# Case study: an antibody Fv against a DUF6883 domain-containing protein

Target, a DUF6883 domain-containing protein from Sphingosinicellaceae (its residues carry no prefix): MVPDAKVRDYLLNPDNLQNGGKAGLFASFGFAAAEWSVLAAALSRHVIDNEVVAETISAHGTKYVVRCNLMSPDGRNPCMTSVWIVDVGGSIYRLVTAF

Starting antibody Fv, heavy chain (H:) and light chain (L:), each numbered sequentially as shown: VH: EVQLVQSGAEVKKPGESLRISCKGSGYSVTDYFIEWVRQMPGKGLEWMGDIDFDISKATYSPSFQGHVTISADKSISTAYLQWSSLKASDTAMYYCAREYAMISNLFDYWGQGTLVTVSS VL: DIVMTQTPLSLPVTPGEPASISCKSSQSLYYSNSGKDMLTWYLQKPGQSPQLLIYWASNRYSGVPDRFSGSGSGTDFTLKISRVEAEDVGVYYCQNQLLFPPTFGQGTKLEIK

The predicted pose of the binder on its target:
């Protein structure tokens, strides 16, 4: 699933110097830090509604790359990439990153 | 630009402890895994293990399980490789590398290496 | 563990001529779920850390010159350099990208003769 902290404290946090400008990117499509759950829901839909375009095995589990359209508040629904992992011994998609 | 900067060369005696570091910059460290690779003098590359910065979970090659500890401090974008008791056979070059976010087991950026020499 | 076997281990080459390096895996590296052969090539130039050249057997990494090409499938893979340049010297490694643990070939040292 999409961890609250990854969305709130990382992806949408403009003060997180490690997010590589992702907060600005998502904000440009209408995602707001105060309403971080909107992005969390959009990312959860992204993995369900879109195609897996790559699948690879890692020591931690199987990675899945998903594209394209992320439903955005401004309605532009940009073609975004989300990366997910199913941990070894697990069955749940955990968000690795999006961009 | 993406960079992985490792700590400096070490000269140690058998039985001593050691922790070496790998600091990432120019990218989102929680999006990536950091790998550790050993190269013994005049030999090839051996994958030792990695760490998922996001959840601080390390995974080890069976050959290195129990011999080293891999950890991270994501507040300073740094991964660590650590021995509690060095052996002469631990003399090697140690690289950190970044696993590409979208493709597992693809190491797209490498640190400069840390030479560890263990001798009596 | 998947054993990766490279040949030759030493490859002296005249500048401007082609070079070819073979890599064989003890198990198929084909991953049917992705339709890809999970084989990676690296170059370690003298005194440097490894650098990524080819992934998925045949895909050149960004910035890698066109003279490098990868081919093969299943258990048999080849890296070719169409015209060797002085900057291409070093040790070439293939890597199992498919299964845990990721394993490397022994290396092929390319030298100018």
């Amino acid at each position: 699933m999409v961890p609250d902290a990854k969305v709130r404290d990382y992806l949408l946090n403009p003060d997180n110097l490690q997010n590589g400008g992702k907060a600005g990117l998502f904000a440009s499509f209408g995602f707001a830090a105060a309403e971080w759950s909107v992005l969390a829901a959009a990312l959860s839909r992204h993995v369900i509604d879109n195609e897996v375009v790559a699948e690879t095995i890692s020591a931690h589990g199987t990675k899945y790359v998903v594209r394209c359209n992320l439903m955005s508040p401004d309605g532009r629904n940009p073609c975004m990439t989300s990366v997910w992992i199913v941990d070894v011994g697990g069955s749940i998609y955990r968000l690795v990153t999006a961009f | 630009e993406v960079q992985l900067v490792q700590s400096g060369a070490e000269v140690k005696k058998p039985g001593e402890s050691l922790r070496i570091s790998c600091k990432g910059s120019g990218y989102s460290v929680t999006d990536y895994f950091i790998e550790w690779v050993r190269q013994m003098p005049g030999k090839g590359l051996e994958w030792m293990g990695d760490i998922d910065f996001d959840i601080s979970k390390a995974t080890y090659s069976p050959s290195f399980q129990g011999h080293v500890t891999i950890s991270a401090d994501k507040s300073i974008s740094t991964a660590y490789l650590q021995w509690s008791s060095l052996k002469a056979s631990d003399t090697a070059m140690y690289y950190c590398a970044r696993e590409y976010a979208m493709i597992s087991n693809l190491f797209d950026y490498w640190g400069q290496g840390t030479l560890v020499t263990v001798s009596s | 563990d998947i054993v990766m076997t490279q040949t030759p281990l030493s490859l002296p080459v005249t500048p401007g001529e082609p070079a070819s390096i073979s890599c064989k895996s003890s198990q198929s590296l084909y991953y049917s779920n992705s339709g890809k052969d999970m084989l990676t090539w690296y170059l370690q130039k003298p005194g440097q850390s490894p650098q990524l050249l080819i992934y998925w057997a045949s895909n050149r990494y960004s910035g890698v010159p066109d003279r490098f090409s990868g081919s093969g499938s299943g258990t048999d893979f080849t890296l070719k350099i169409s015209r060797v340049e002085a900057e291409d010297v070093g040790v070439y490694y293939c890597q199992n990208q498919l299964l845990f643990p990721p394993t490397f070939g022994q290396g092929t040292k390319l030298e100018i003769k």

No binding has been measured here; every structure and every outcome below is a computational prediction.

## Loops H3 and H1, facing K63 and Y10

Round 1 makes two edits in CDR-H3, H:A101P and H:M102D. H:A101 hydrogen-bonds to K63 through its backbone, while H:M102 lies against the nonpolar surface of V65 and F99. The interaction made by the double variant is predicted to lose strength against the reference, which stays as it was. The model finds no reliable placement for either new residue. A likely reason is that aspartate, short and charged, suits V65 and F99 less well than methionine, though the proline came with it.

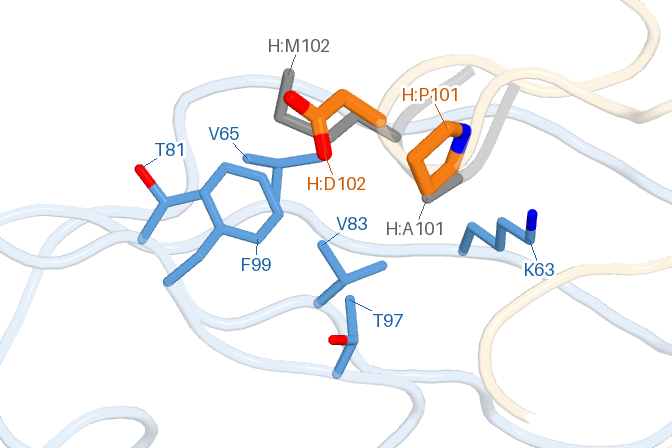
H:A101P and H:M102D near K63, V65 and F99, overlaid on the earlier pose; old side chains gray, new ones orange, target blue. Throughout, dashed lines are the polar contacts of just the one model drawn; the discussion ignores those that don't recur across predictions.

Round 2 pairs H:S28G in CDR-H1 with H:Y100H in CDR-H3. H:S28 is richly connected: its side chain hydrogen-bonds to Y10 and to the backbone of Q18, N19 and G20, and it rests against Y10 and N19. H:Y100 offers K63 a backbone hydrogen bond. The two edits render the modelled binder stickier toward the target, and both are carried forward. H:G28 keeps only marginal contact with Y10 and Q18, and H:H100 retains its backbone bond to K63. The contacts do not explain the gain, nor do they show which edit brings it.

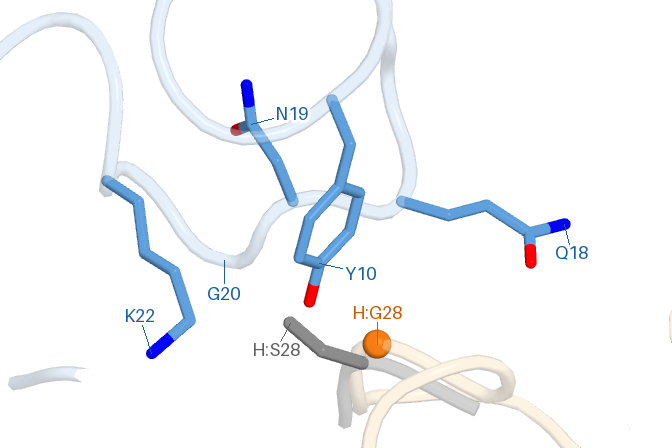
H:S28G beside target residues Y10, Q18, N19 and G20.

## The light-chain edge at E55, and the acidic residues of H1 and H2

Round 3 moves to CDR-L1 with L:Y31T and L:N33T. Both old side chains hydrogen-bond to E55 and lie against it, and the tyrosine also covers I57. With both threonines in place, affinity for the target will probably decrease, so neither is kept. L:T31 has no lasting contact, and L:T33 touches E55 without the hydrogen bond. Nearby, H:W47 leaves A59 and H:N105 loses its bond to the backbone of I57. Threonine is probably too small to replace the tyrosine ring.

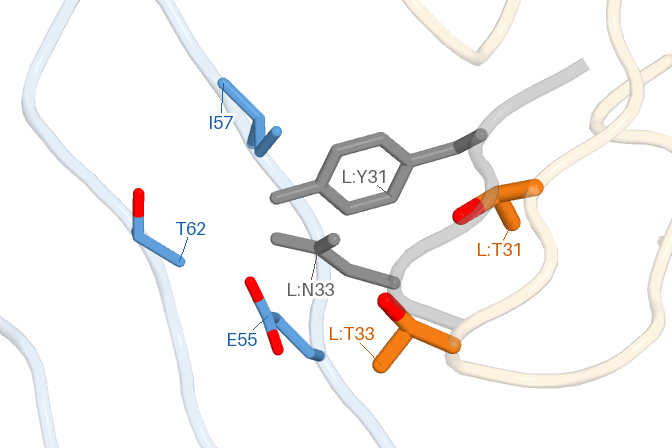
L:Y31T and L:N33T beside target residues E55 and I57.

Round 4 removes two acids: H:D31I in CDR-H1 and H:D52N in CDR-H2. H:D31 forms a salt bridge with K22, hydrogen-bonds to Y10 and T97, and lies against both; H:D52 forms a salt bridge with R94. The interaction made by this variant is predicted to lose strength against the reference, which stands. H:I31 still covers Y10 and T97, but H:N52 has only slight contact with R94 and D87, and H:I55 also comes away from R94. A plausible cause is the lost charge pairing at R94, although the two edits are not separated.

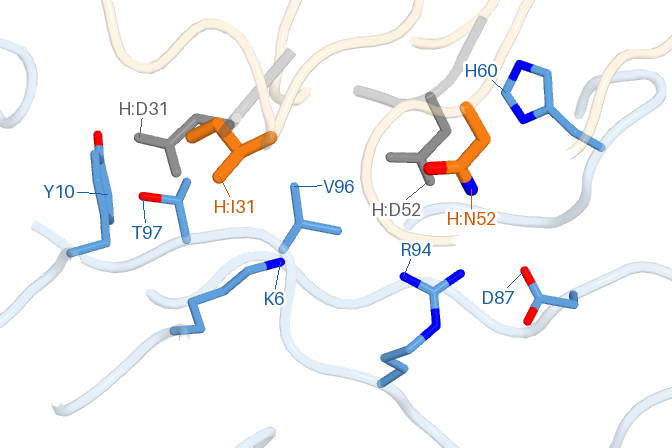
H:D31I and H:D52N near target residues Y10, D87, R94 and T97.

## The H3 tip, from T56 to K63

Round 5 combines H:F53L, at a CDR-H2 position with no steady target contact, with H:S104D in CDR-H3. H:S104 hydrogen-bonds to T56 through both backbone and side chain and nestles against T56, I57 and S58. Together the edits render the modelled binder less sticky toward the target, and the reference is retained. Yet H:D104 keeps those contacts and adds a salt bridge with K63 and hydrogen bonds to S58 and the backbone of I57. Meanwhile, H:W47 and H:T59 leave A59, and H:N105 loses its bond to I57. Perhaps these losses outweigh the new charge pair; the contacts do not settle it.

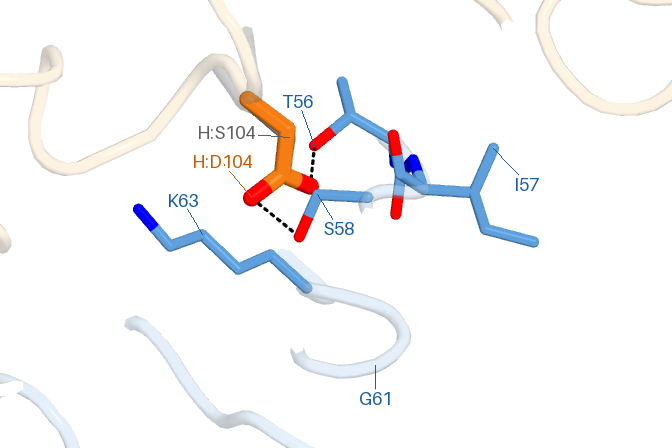
H:S104D beside target residues T56, I57, S58 and K63.

Round 6 tries H:T30D in CDR-H1 with H:A101P in CDR-H3. H:T30 only grazes K6 and Y10; H:A101 provides its backbone bond to K63. In the event of these edits, affinity for the target will probably stay put, and they are not adopted. H:D30 now grazes Q18, while H:P101 preserves the backbone bond to K63, which may be why little changes. H:W47 does lose its contact with A59.

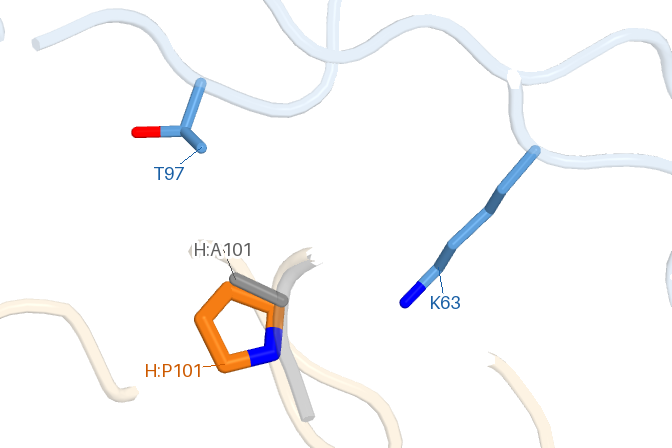
H:A101P beside target residues K63 and T97.

Round 7 makes three edits: H:F33G in CDR-H1, H:S104P in CDR-H3 and L:N33S in CDR-L1. H:F33 lies against H60, K63 and I85, H:S104 holds T56 as before, and L:N33 hydrogen-bonds to E55. The interaction made by the triple variant is predicted to lose strength against the reference by a wide margin, so the reference stays. None of the new residues has a trustworthy position in the model. Glycine has no side chain with which to cover H60 and I85, a likely part of the loss, but the three edits cannot be told apart.

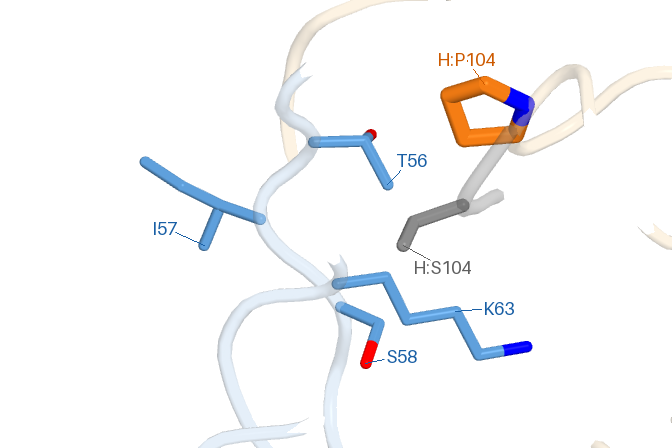
H:S104P beside target residues T56, I57, S58 and K63.

Round 8 introduces opposite charges, H:H100E in CDR-H3 and L:N33K in CDR-L1. H:H100 meets K63 through its backbone, and L:N33 hydrogen-bonds to E55. This pair renders the modelled binder no more or less sticky toward the target, and the reference is unchanged. H:E100 keeps the backbone bond; L:K33 still lies against E55 but without the hydrogen bond. Since residue H:100 holds K63 by its backbone, its side chain may matter little.

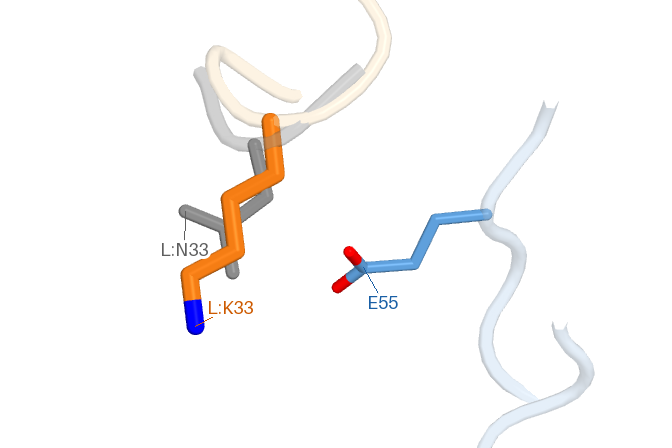
L:N33K beside target residue E55.

## The H1–H2 centre, around H60 and R94

Round 9 sets H:D52L in CDR-H2 alongside L:N33R in CDR-L1. The aspartate forms its salt bridge with R94, and the asparagine its hydrogen bond with E55. With this pair, affinity for the target will probably decrease greatly, and neither edit is kept. Neither new side chain can be placed with confidence. Leucine cannot pair with the positive charge of R94, which is a likely contributor, though the arginine's share is unknown.

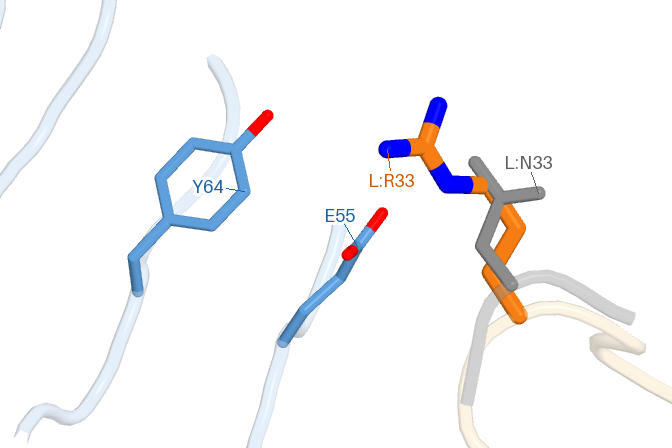
L:N33R beside target residues E55 and Y64.

Round 10 changes two neighbours in CDR-H1, H:D31Q and H:F33L. The aspartate joins K22, Y10 and T97; the phenylalanine covers H60, K63 and I85. The interaction made by this variant is predicted to keep the strength of the reference, which remains in place. H:Q31 now rests against K6 and Y10, and H:L33 against H60 alone. H:W47 and H:T59 also leave A59, and H:S104 leaves I57. The contacts, mostly losses, do not explain why the prediction holds level.

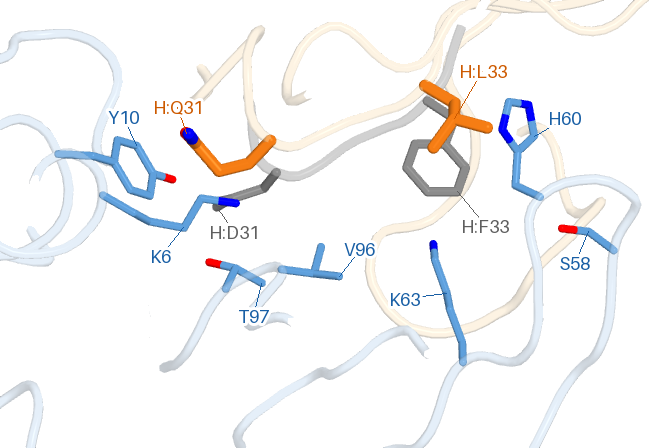
H:D31Q and H:F33L near target residues K6, Y10, H60, K63 and T97.

Round 11 enlarges one side chain and neutralizes another, with H:F33W and H:D52Q. The old residues are the phenylalanine over H60, K63 and I85 and the aspartate paired with R94. These edits render the modelled binder less sticky toward the target, so the reference stands. H:W33 covers the same three residues, and H:Q52 hydrogen-bonds to H60 and R94. The likelier weakness is glutamine's lack of charge opposite R94, though tryptophan's effect is not isolated.

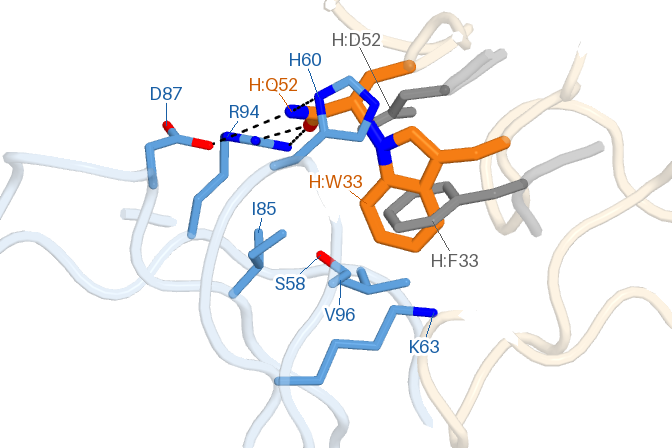
H:F33W and H:D52Q near target residues H60, K63, I85 and R94.

## H3 between F99, R67 and T56

Round 12 combines H:Y32H in CDR-H1, where the tyrosine has no steady target contact, with H:M102E in CDR-H3, where the methionine covers V65 and F99. In the event of these edits, affinity for the target will probably increase, and both join the reference. H:H32 still has no steady contact. H:E102 stays against V65 and F99 and adds a salt bridge with R67, the likeliest source of the gain. Elsewhere, H:D52 now touches H60, and L:S34 hydrogen-bonds to the backbone of E55.

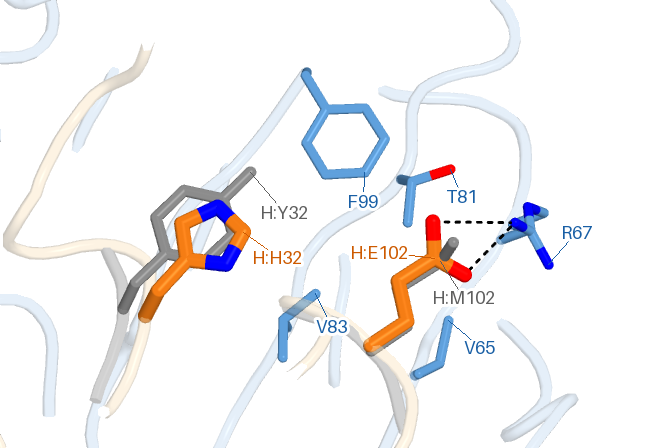
H:M102E and H:Y32H near target residues V65, R67 and F99.

Round 13 lengthens two side chains, with H:D50E in CDR-H2 and H:S104R in CDR-H3. H:D50 hydrogen-bonds to H60 and lies against it; H:S104 has its paired hydrogen bonds to T56. The interaction made by this variant is predicted to lose strength against the reference by a wide margin, and the edits are dropped. H:E50 keeps its bond to H60. H:R104 reaches H60 and crowds K63 but gives up both bonds to T56, while H:F33 leaves H60 and K63. Placing a large positive side chain beside positively charged K63 is a probable liability.

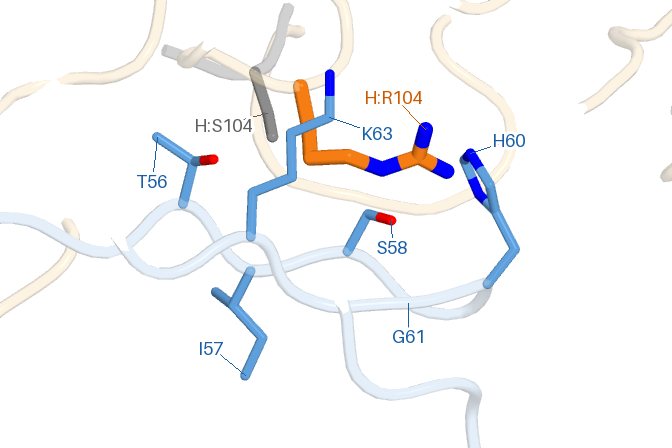
H:S104R beside target residues T56, S58, H60 and K63.

Round 14 pairs H:I51Y in CDR-H2 with H:A101V in CDR-H3. H:I51 has marginal contact with H60, and H:A101 bonds to K63 through its backbone. Together they render the modelled binder stickier toward the target, and both are carried forward. H:Y51 has no steady contact. H:V101 keeps the backbone bond and now also meets F99, so extra nonpolar contact may explain the gain, despite some lost contacts at H60 and K63.

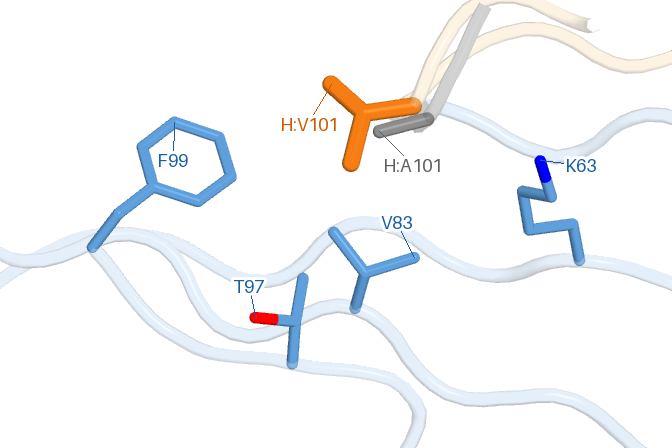
H:A101V beside target residues K63 and F99.

## The A59–H60 rim and the Q18 loop

Round 15 trims both chains, with H:T59G in CDR-H2 and L:Y31F in CDR-L1. H:T59 rests against A59; L:Y31 hydrogen-bonds to E55 and covers E55 and I57. With these edits, affinity for the target will probably decrease, and the reference is kept. H:G59 only brushes H60, and L:F31 keeps the tyrosine's coverage without its hydrogen bond. Each edit removes a contact, so either could contribute.

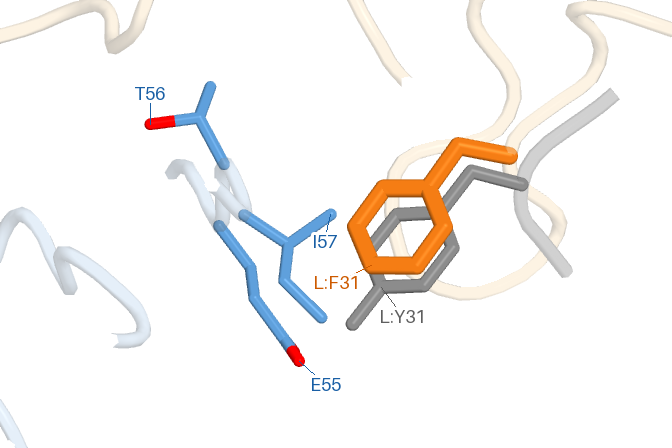
L:Y31F beside target residues E55 and I57.

Round 16 tests H:V29F in CDR-H1 with L:F100Y in CDR-L3. H:V29 just grazes Q18, and L:F100 lies against A59. The interaction made by this variant is predicted to keep the strength of the reference, which does not change. H:F29 gains a backbone-to-backbone hydrogen bond with Q18, and L:Y100 still covers A59, as might be expected of another aromatic ring. Further contacts appear at H60 and Q18, without a predicted benefit.

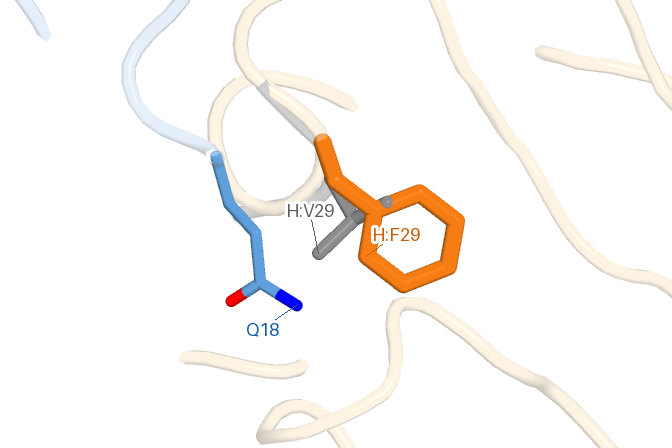
H:V29F beside target residue Q18.

Round 17 brings H:V29F back, now with H:T59I in CDR-H2 and L:M38E in CDR-L1. H:T59 touches A59, and L:M38 has only fleeting contact with E55 and T56. The three edits render the modelled binder stickier toward the target, and all are carried forward. H:F29 again bonds to Q18, H:I59 covers both A59 and H60, and L:E38 remains marginal. H:D52 and H:K57 also meet H60. Isoleucine's larger nonpolar surface is a plausible source of the gain, but not an isolated one.

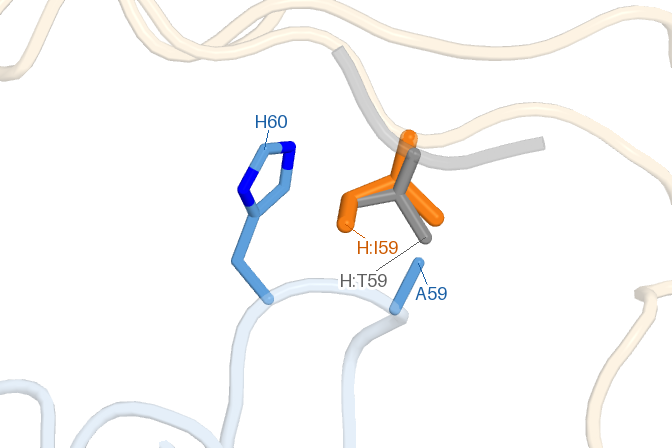
H:T59I beside target residues A59 and H60.

Round 18 returns to CDR-H1 with H:D31S and H:F33N. The aspartate still joins K22, Y10 and T97, and the phenylalanine still covers H60, K63 and I85. In the event of these edits, affinity for the target will probably decrease greatly, and the reference stays. The model gives neither new side chain a dependable position. Small, polar asparagine is a poor substitute for phenylalanine's broad nonpolar surface, which probably contributes.

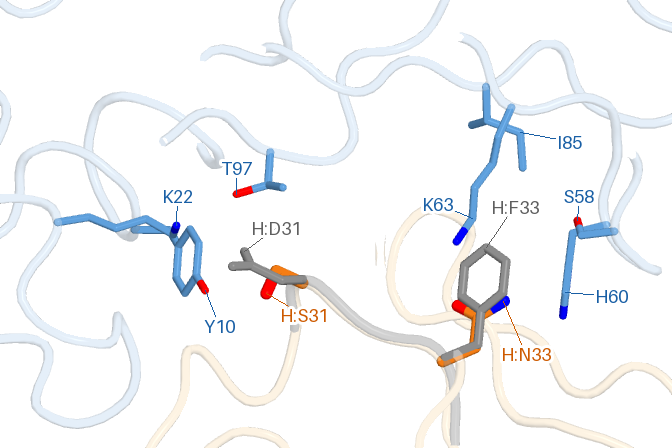
H:D31S and H:F33N near Y10, K22, H60, K63, I85 and T97, overlaid on the earlier pose.

## The final complex

The overall best is the variant from round 17, predicted to bind far more strongly than the starting antibody. It carries H:S28G, H:V29F, H:Y32H, H:I51Y, H:T59I, H:Y100H, H:A101V, H:M102E and L:M38E.

Final antibody Fv, heavy and light chains: VH: EVQLVQSGAEVKKPGESLRISCKGSGYGFTDHFIEWVRQMPGKGLEWMGDYDFDISKAIYSPSFQGHVTISADKSISTAYLQWSSLKASDTAMYYCAREHVEISNLFDYWGQGTLVTVSS VL: DIVMTQTPLSLPVTPGEPASISCKSSQSLYYSNSGKDELTWYLQKPGQSPQLLIYWASNRYSGVPDRFSGSGSGTDFTLKISRVEAEDVGVYYCQNQLLFPPTFGQGTKLEIK

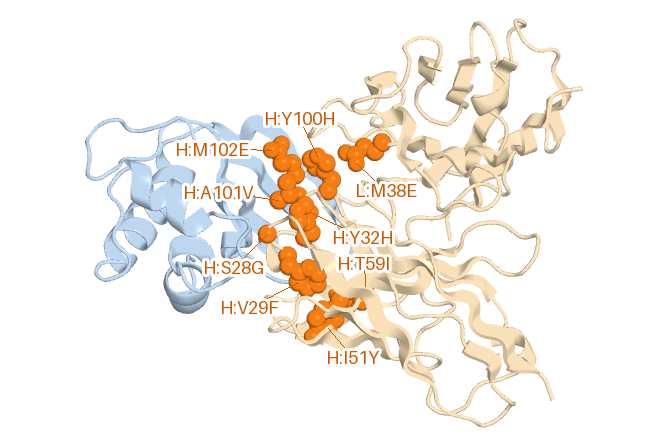
The whole final complex, target pale blue and binder pale orange, with side chains that differ from the start as orange spheres.

## What this target wants from a binder

The predictions favor an acid at H:52, facing R94: asparagine, leucine and glutamine all came with losses, though always beside another edit. At H:33 they favor a sizeable nonpolar side chain over H60; leucine held level in its pair, while glycine and asparagine appeared in variants that fell far behind. H:31 is less clear, since glutamine was tolerated in one pairing.

In H3, H:102 seems to want glutamate, long enough to reach R67 while still covering V65 and F99; aspartate fared worse in its pairing. H:101 accepts proline in one pairing and may profit from valine against F99. H:100 tolerates varied side chains because its contact is through the backbone. Small, polar serine is the safest choice at H:104; aspartate, proline and arginine all accompanied losses.

At the rim, a nonpolar side chain at H:59 suits A59 and H60, whereas glycine is best avoided. On the light chain, tyrosine at L:31 offers E55 both a ring and a hydrogen bond, and neither threonine nor phenylalanine came through well. L:33 is more forgiving, as lysine was tolerated there. New contacts alone are no guarantee: the charge pair gained by H:S104D came with a predicted loss.